Substitutions in a minibinder against an archease domain-containing protein

The target was an archease domain-containing protein from unclassified Acidobacteriota.

Target sequence: MSHPPYEILEHTADVGLKAYGQTLPELFANAARGMIALALEPPVVSEVEPQEVRPSQSCPLSARGEDLEELLVHFLSEILYALDAEGWYFSEFRIGTLKPTAIEAEGWGERSERSERRRVAVKAVTYHQVSVEQTATGWEAVVYFDI

Starting binder sequence: GYSRFELLSMLSKAEKIMEENRKGMSREKFEEAERILREVIAATPDNPFFRDQGEDVLEKLNQ

Predicted structure:
């Protein structure tokens, strides 16, 4: 039994997300929600105030791409930029328009003070094996992130 | 300078080259991807988000 002197093992510092939607706008919104869940720690739910707090601040989110896969990567990257560079924590996404090569949307939530910012676990949205496909019941997407 | 869209397009182009050539990359394709990534890095000295992404993708290209 022989072995090579060494082997390069493929590093898997990625995490993948599969998202679904009955429509393309719903798919993009659900992909955004999935990325947020991966990128941010869930809130601590030890004691829930009876008062419901709705988000009061919005951030415009627009992106362009040559196809749906590039559009999705760019859309998610704009959201990641808002989280990482601008301290946004979104709880809701509203898709305004979505064309094959462009999206206009809004993220709703709050913008944190620098001292209160949580760690953002996702470093980048990647092109690795990205797909956006129509199915019999709607739409599916797969996207990977660097951690 | 470049807009965020242009920077994302440049990163996407470099990553597409890498994805399309996973089984083997010519010197020409390597140099094209490297040039794009170095341009992103050079264009964003005061934007850590894009600079760091450019550097990370460049590191992957060299592996």
């Amino acid at each position: 039994m022989s072995h090579p002197p060494y082997e390069i093992l493929e590093h898997t510092a990625d995490v993948g997300l599969k998202a679904y939607g009955q429509t393309l706008p719903e798919l993009f919104a659900n992909a955004a929600r999935g990325m947020i869940a991966l990128a941010l720690e869930p809130p601590v739910v030890s004691e829930v105030e009876p008062q419901e707090v709705r988000p009061s601040q919005s951030c415009p989110l627009s992106a362009r791409g040559e196809d749906l896969e590039e559009l999705l990567v760019h859309f998610l990257s704009e959201i990641l930029y808002a989280l990482d560079a601008e301290g946004w924590y979104f709880s809701e996404f509203r898709i305004g328009t979505l064309k094959p090569t462009a999206i206009e949307a809004e993220g709703w939530g709050e913008r944190s003070e620098r001292s209160e910012r949580r760690r953002v676990a996702v470093k980048a949205v990647t092109y690795h094996q990205v797909s956006v496909e129509q199915t019999a019941t709607g739409w599916e997407a797969v996207v990977y992130f660097d951690i | 300078g470049y807009s965020r869209f242009e920077l994302l397009s440049m990163l996407s182009k470099a990553e597409k080259i890498m994805e399309e050539n996973r089984k083997g990359m010519s010197r020409e394709k390597f140099e094209e991807a490297e040039r794009i990534l170095r341009e992103v890095i050079a264009a964003t000295p005061d934007n850590p988000f894009f600079r760091d992404q450019g550097e990370d993708v460049l590191e992957k290209l060299n592996q």

Every structure and every effect on binding described here was computed by a predictive model, and none was measured.

The first variant put methionine in place of Phe49, in the binder's third helix, and the modelled interface deteriorated sharply. The phenylalanine had rested against the target's Leu80, Tyr81 and Asp84, whereas with methionine the binder could not be placed reliably. Both residues are hydrophobic, so the broad, rigid shape of the ring probably mattered. The starting design remained the parent, the best design so far and the basis for the next variant.

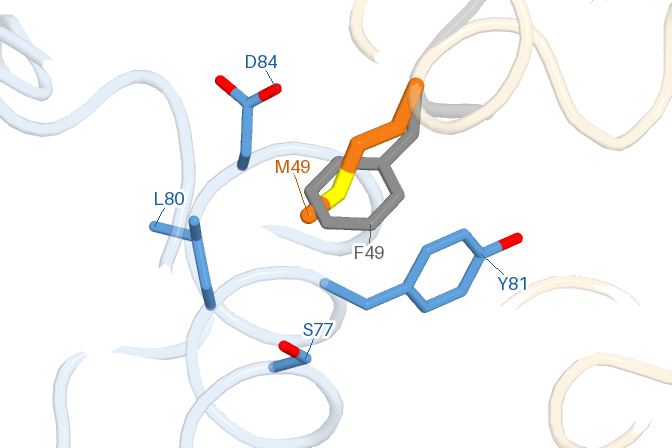
Methionine (orange) in place of binder Phe49 (gray), with the target's Ser77, Leu80, Tyr81 and Asp84 in blue. Throughout, dashed lines are the polar contacts of just the one model drawn; some don't hold up in repeat predictions, and the text doesn't count them.

With proline in place of Leu8 and glutamine in place of Glu15, both in the binder's first helix, predicted affinity was much lower. Leu8 had lain against the target's His74, Ser77 and Glu78, and Glu15 against its Tyr127, but the variant had no dependable bound arrangement. Proline tends to break helices and was the likelier culprit, although this pair could not separate the two effects.

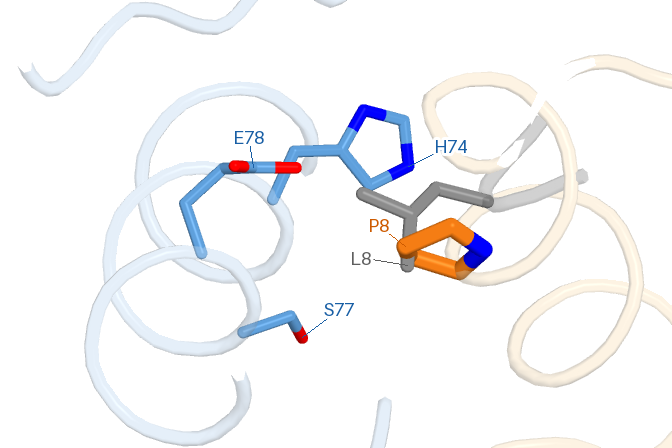
Proline in place of binder Leu8, with target residues His74, Ser77 and Glu78.

Tyrosine in place of Phe5, also in the first helix, made the modelled interaction weaker. Either ring leaned on the target's Arg64, so the local contact did not explain the result. Elsewhere, new hydrogen bonds formed to the target's Tyr127 and Lys123, but binder Leu8 lost its hold on target His74, and binder Glu15 left Tyr127. The added hydroxyl may have shifted how the helix sat.

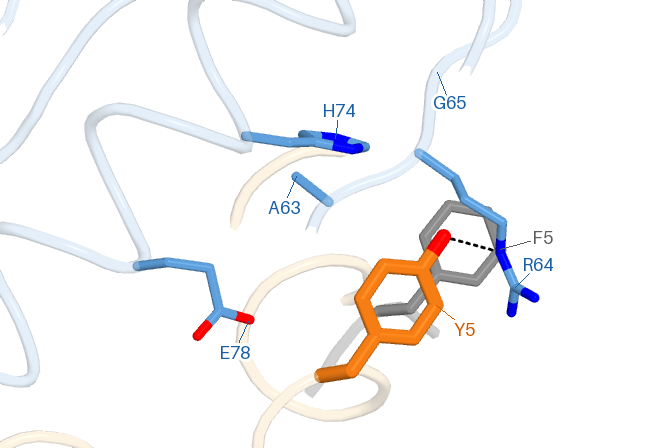
Tyrosine in place of binder Phe5, shown with the target's Arg64, His74 and Glu78.

The next variant combined lysine in place of Arg4, in the first helix, with glutamate in place of Arg22, in a loop, and the modelled interface deteriorated greatly. Lysine kept the arginine's salt bridge to target Glu78 and its contact with Tyr81. Arg22 had only grazed the target's His128, and glutamate there found no steady partner. These small differences did not account for so large a loss, and neither substitution could be blamed alone.

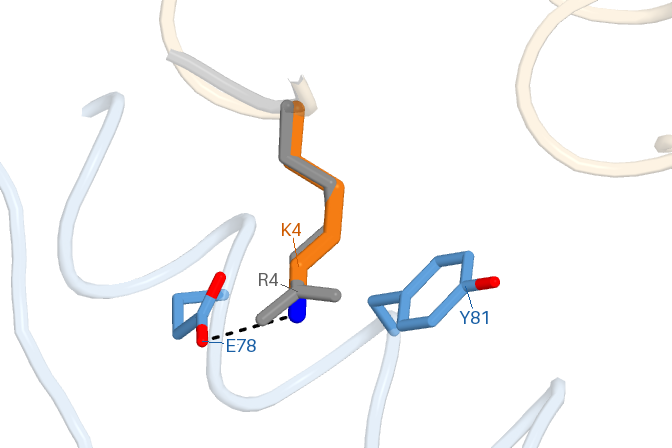
Lysine in place of binder Arg4, with the target's Glu78 and Tyr81.

Predicted affinity fell steeply with tryptophan in place of Lys16. This first-helix lysine had formed a salt bridge with the target's Glu70 while lying against its Tyr127, and without it no convincing complex emerged. Tryptophan offers no positive charge, and its bulk may also have been hard to accommodate.

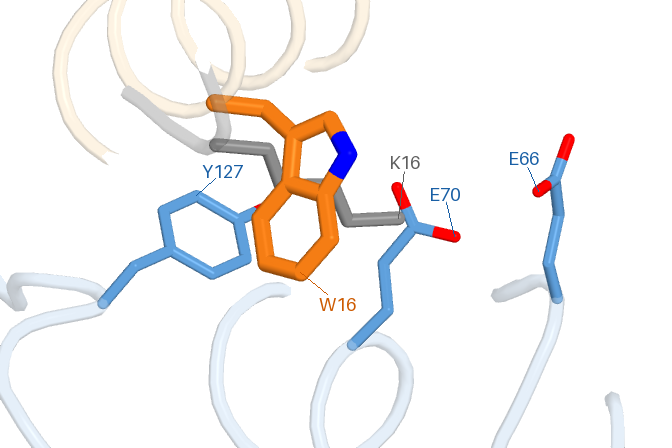
Tryptophan in place of binder Lys16, with Glu66, Glu70 and Tyr127 of the target.

Glutamine in place of Ser12, in the first helix, together with valine in place of Gln53, in the third, left the modelled interaction far weaker. The serine had hydrogen-bonded to the target's His74 while touching Glu70 and Tyr127, and Gln53 had rested on target Ala124. The variant's position on the target was uncertain. Crowding at position 12 was plausible, but the valine could also have contributed.

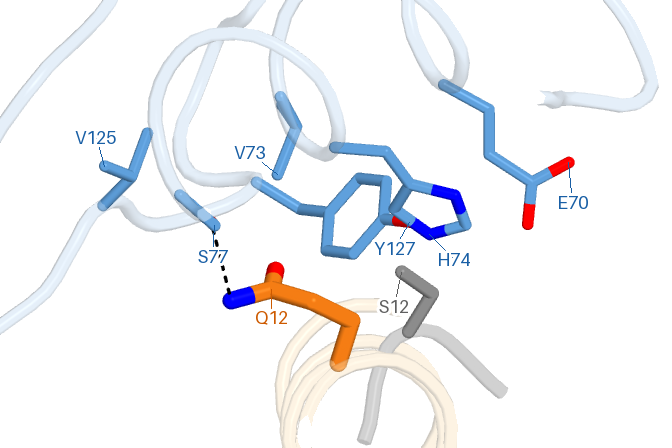
Glutamine in place of binder Ser12, with target residues including Glu70, His74, Ser77 and Tyr127.

Aspartate in place of Glu15 left predicted affinity essentially unchanged. The shorter acid kept the contact with target Tyr127, hydrogen-bonded to that residue's backbone and also touched Thr126. Binder Glu19 reached the target's Tyr127 and His128, while binder Leu8 lost contact with His74. Gains and losses apparently cancelled, and the substitution was not carried forward.

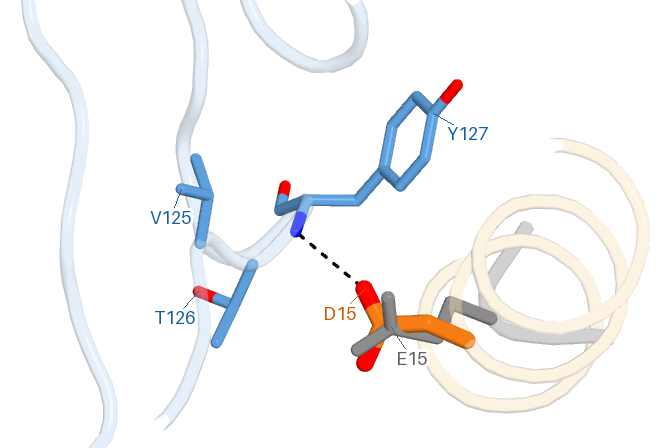
Aspartate in place of binder Glu15, with the target's Val125, Thr126 and Tyr127.

With asparagine in place of Arg4, the modelled interface deteriorated severely. Arginine had paired with the target's Glu78 and lain against its Tyr81, whereas the variant had no reliable placement. A short, neutral amide cannot form that salt bridge and probably lacked the reach to cover the tyrosine.

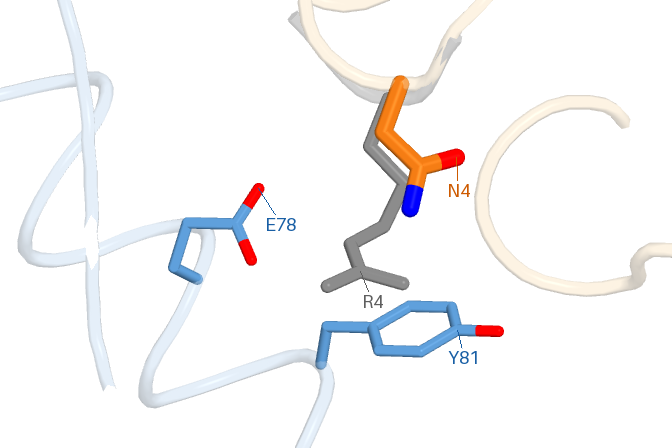
Asparagine in place of binder Arg4, overlaid on the parent's pose, with target Glu78 and Tyr81.

Proline in place of Leu8, this time alone, made the modelled interaction much weaker. Leucine had packed along the target's His74, Ser77 and Glu78, with a backbone hydrogen bond to His74, and no trustworthy complex was predicted without it. Proline was thus sufficient for a loss like that of the earlier pair, presumably because it lacks the amide hydrogen a helix needs and distorts the backbone.

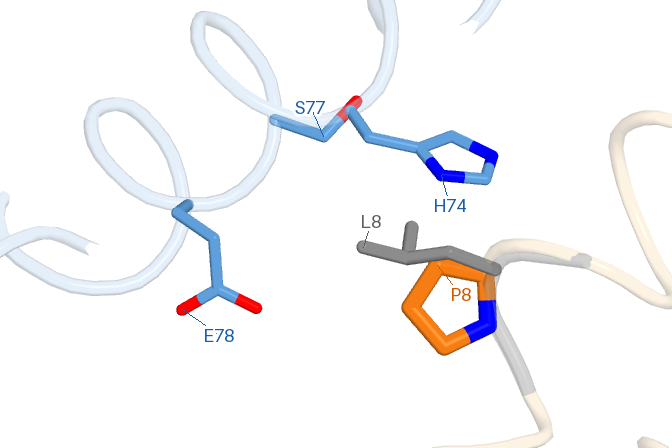
Proline in place of binder Leu8, overlaid on the parent's pose, with target His74, Ser77 and Glu78.

Predicted affinity was lower with asparagine in place of Ser12. The new side chain still touched the target's His74, but its hydrogen bond went to Ser77 instead, and the serine's packing against Glu70 and Tyr127 was gone. Binder Leu8 also exchanged target His74 and Ser77 for Tyr81. The larger amide seemed to have nudged the helix out of its preferred position.

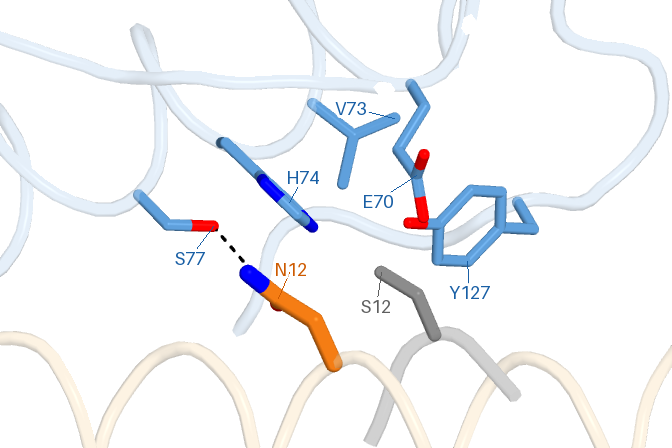
Asparagine in place of binder Ser12, with the target's Glu70, Val73, His74, Ser77 and Tyr127.

A variant with glutamate in place of Phe5 and glutamine in place of Glu15 improved the modelled interface. The old residues had rested on the target's Arg64 and Tyr127, respectively. The new ones made only glancing contacts, Glu5 with target Glu78, and Gln15 with Asp146 and the stretch from Ala124 to Tyr127. Meanwhile, binder Ser12 gained a hydrogen bond to Tyr127 and binder Glu19 settled against Tyr127 and His128, although Leu8 let go of target His74.

Similar shifts had accompanied aspartate at position 15 without benefit, so they did not explain the gain by themselves. Removing a negative charge near target Asp146 may have helped, as may adding one in the region of Arg64, but neither substitution was tested alone. Both were carried forward in the new parent.

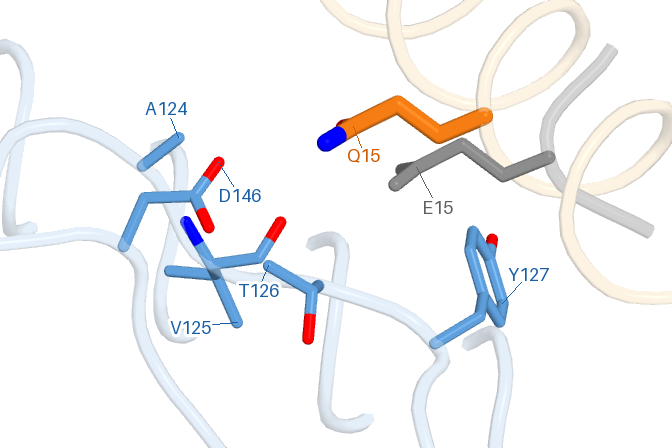
Glutamine in place of binder Glu15, with the target's Ala124, Val125, Thr126, Tyr127 and Asp146.

On this parent, asparagine in place of Lys16 made the modelled interaction far weaker. Asparagine still touched the target's Tyr127, but the salt bridge to Glu70 disappeared. Since a large and a small neutral residue had now both fared badly here, the lysine's charge was probably its key contribution.

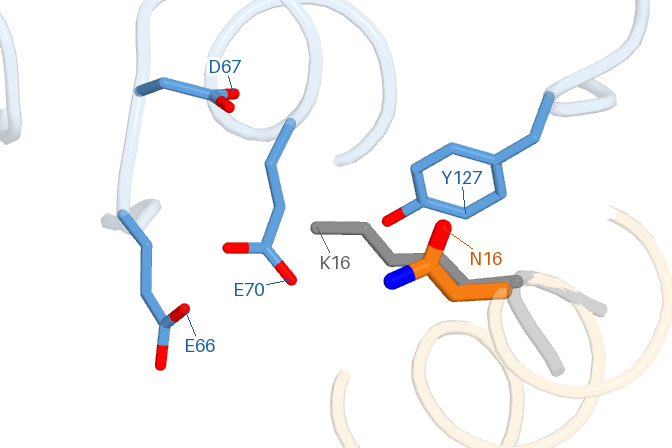
Asparagine in place of binder Lys16, with target residues Glu66, Asp67, Glu70 and Tyr127.

Aspartate in place of the newly acquired Glu5 gave a much lower predicted affinity. Glutamate had merely brushed the target's Glu78, whereas aspartate held its negative charge close to that acid. The likely cost was repulsion, which the longer, more flexible glutamate could avoid by turning away. The parent kept Glu5.

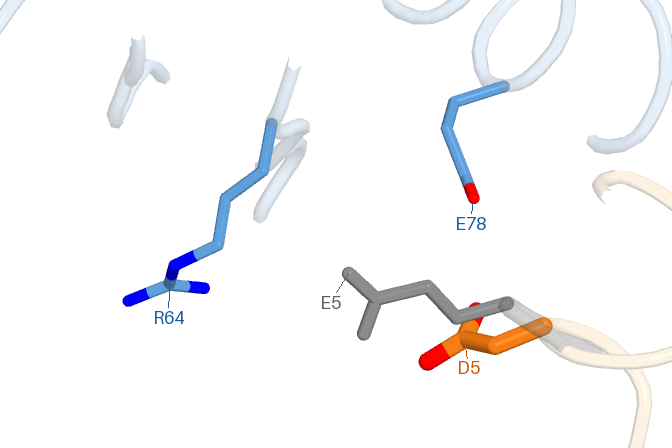
Aspartate in place of binder Glu5, with Arg64 and Glu78 of the target.

With threonine in place of Ser12, the modelled interaction got stronger. In the parent, serine had hydrogen-bonded to the target's His74 and Tyr127. Threonine kept the bond to His74 and packed against Glu70, His74 and Tyr127, suggesting that its extra methyl group filled space while the hydroxyl stayed useful. Binder Glu5 also gained a salt bridge to target Arg64, and binder Gln15 a hydrogen bond to the Tyr127 backbone. Some contacts were lost, including those of binder Asn47 and Asp52 with target Tyr81 and Arg117, respectively. This variant became the parent.

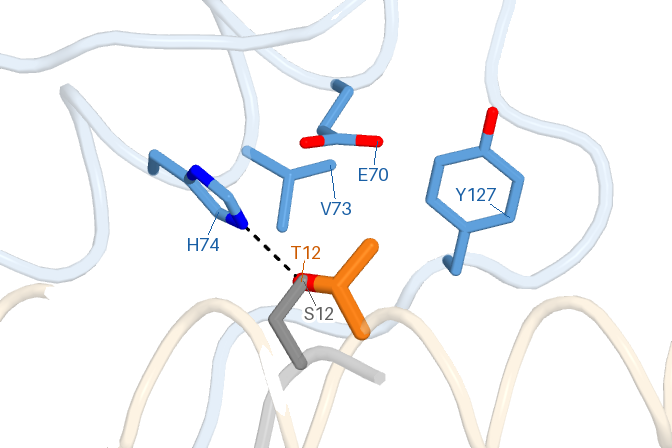
Threonine in place of binder Ser12, with the target's Glu70, Val73, His74 and Tyr127.

Arginine in place of Gln53, in the third helix, caused the modelled interface to deteriorate. Glutamine had hydrogen-bonded to the backbone of target Lys123 and rested on Ala124. Arginine touched both and added a salt bridge to Asp146, but gave up the backbone bond. In the first helix, binder Arg4, Leu8 and Thr12 all lost some packing. The new charge pair apparently did not repay these losses, and Gln53 stayed.

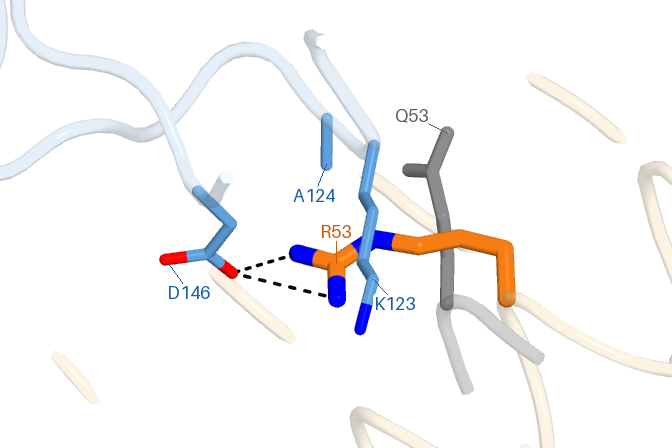
Arginine in place of binder Gln53, with target residues Lys123, Ala124 and Asp146.

Predicted affinity was far lower with aspartate in place of Arg4. Arginine had lain against the target's Glu78 and Tyr81 and formed a salt bridge with the former, while the variant could not be positioned with any certainty. Reversing the charge probably turned attraction to Glu78 into repulsion.

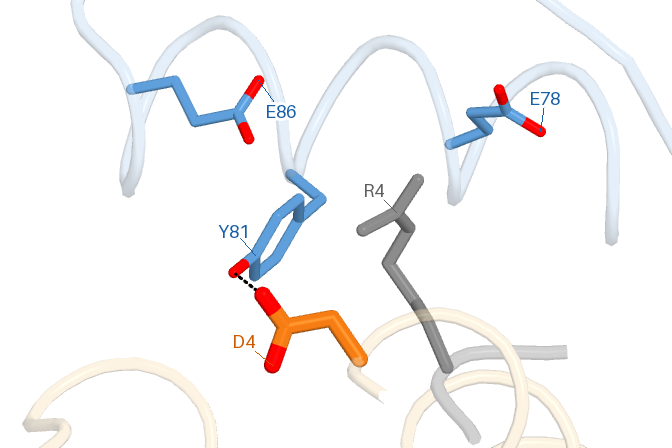
Aspartate in place of binder Arg4, with the target's Glu78, Tyr81 and Glu86.

Phenylalanine in place of Leu8 improved the modelled interface. In the parent, leucine touched the target's Ser77 and Glu78 but no longer His74. Phenylalanine kept those contacts and restored both the packing against His74 and the backbone hydrogen bond to it. The larger ring probably spanned this part of the target helix more fully, and it was retained.

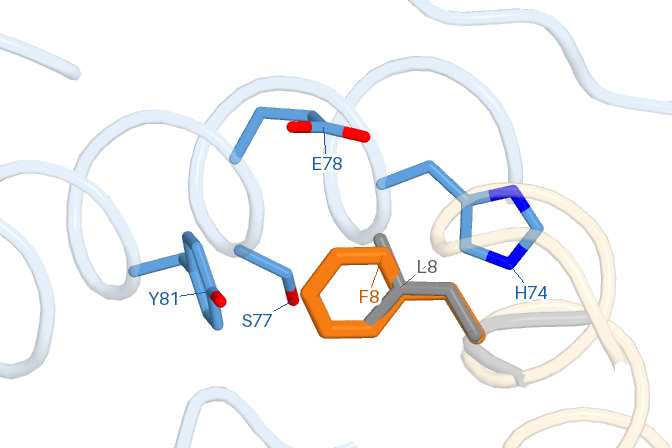
Phenylalanine in place of binder Leu8, with target residues His74, Ser77, Glu78 and Tyr81.

That variant was the best design overall, with a confidently modelled interface and a much higher predicted affinity than the starting binder. It carried glutamate in place of Phe5, phenylalanine in place of Leu8, threonine in place of Ser12 and glutamine in place of Glu15.

Final binder sequence: GYSREELFSMLTKAQKIMEENRKGMSREKFEEAERILREVIAATPDNPFFRDQGEDVLEKLNQ

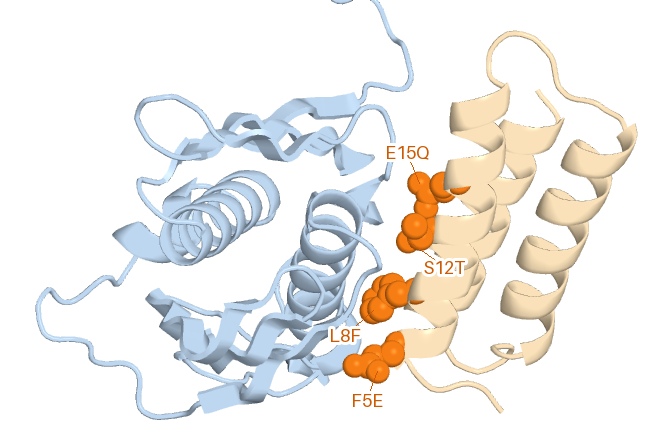
The whole final complex, with the target in pale blue, the binder in pale orange and the side chains that differ from the start as orange spheres.

Taken together, the predictions favored a first helix that fitted closely around the target's His74 and Tyr127, with a positive charge on either side. At its center, this meant an aromatic ring at binder position 8 and a small hydroxyl-bearing residue, preferably threonine, at position 12. On the flanks, arginine at position 4 met the target's Glu78 and Tyr81, and lysine at position 16 met its Glu66 and Glu70. Glutamate at 5 and glutamine at 15 were favored as a pair, and in the final model they engaged target Arg64 and the Tyr127 backbone, respectively.

In the third helix, the predictions favored phenylalanine at position 49 against the target's Leu80, Tyr81 and Asp84, and glutamine at 53 to bond with the backbone of target Lys123. Binder Phe50 on target Tyr81, Lys60 paired with target Asp146, and the first helix's Glu19 at target His128 and Gln129 completed the interface, though these binder positions were never varied.

The predictions disfavored proline at binder position 8, loss of the positive charge at 4 or 16, tyrosine or aspartate at 5, a larger amide at 12, methionine at 49 and arginine at 53. They rewarded modest gains in size that preserved existing contacts, whereas a new hydrogen bond or salt bridge was not enough when packing was lost along the first helix.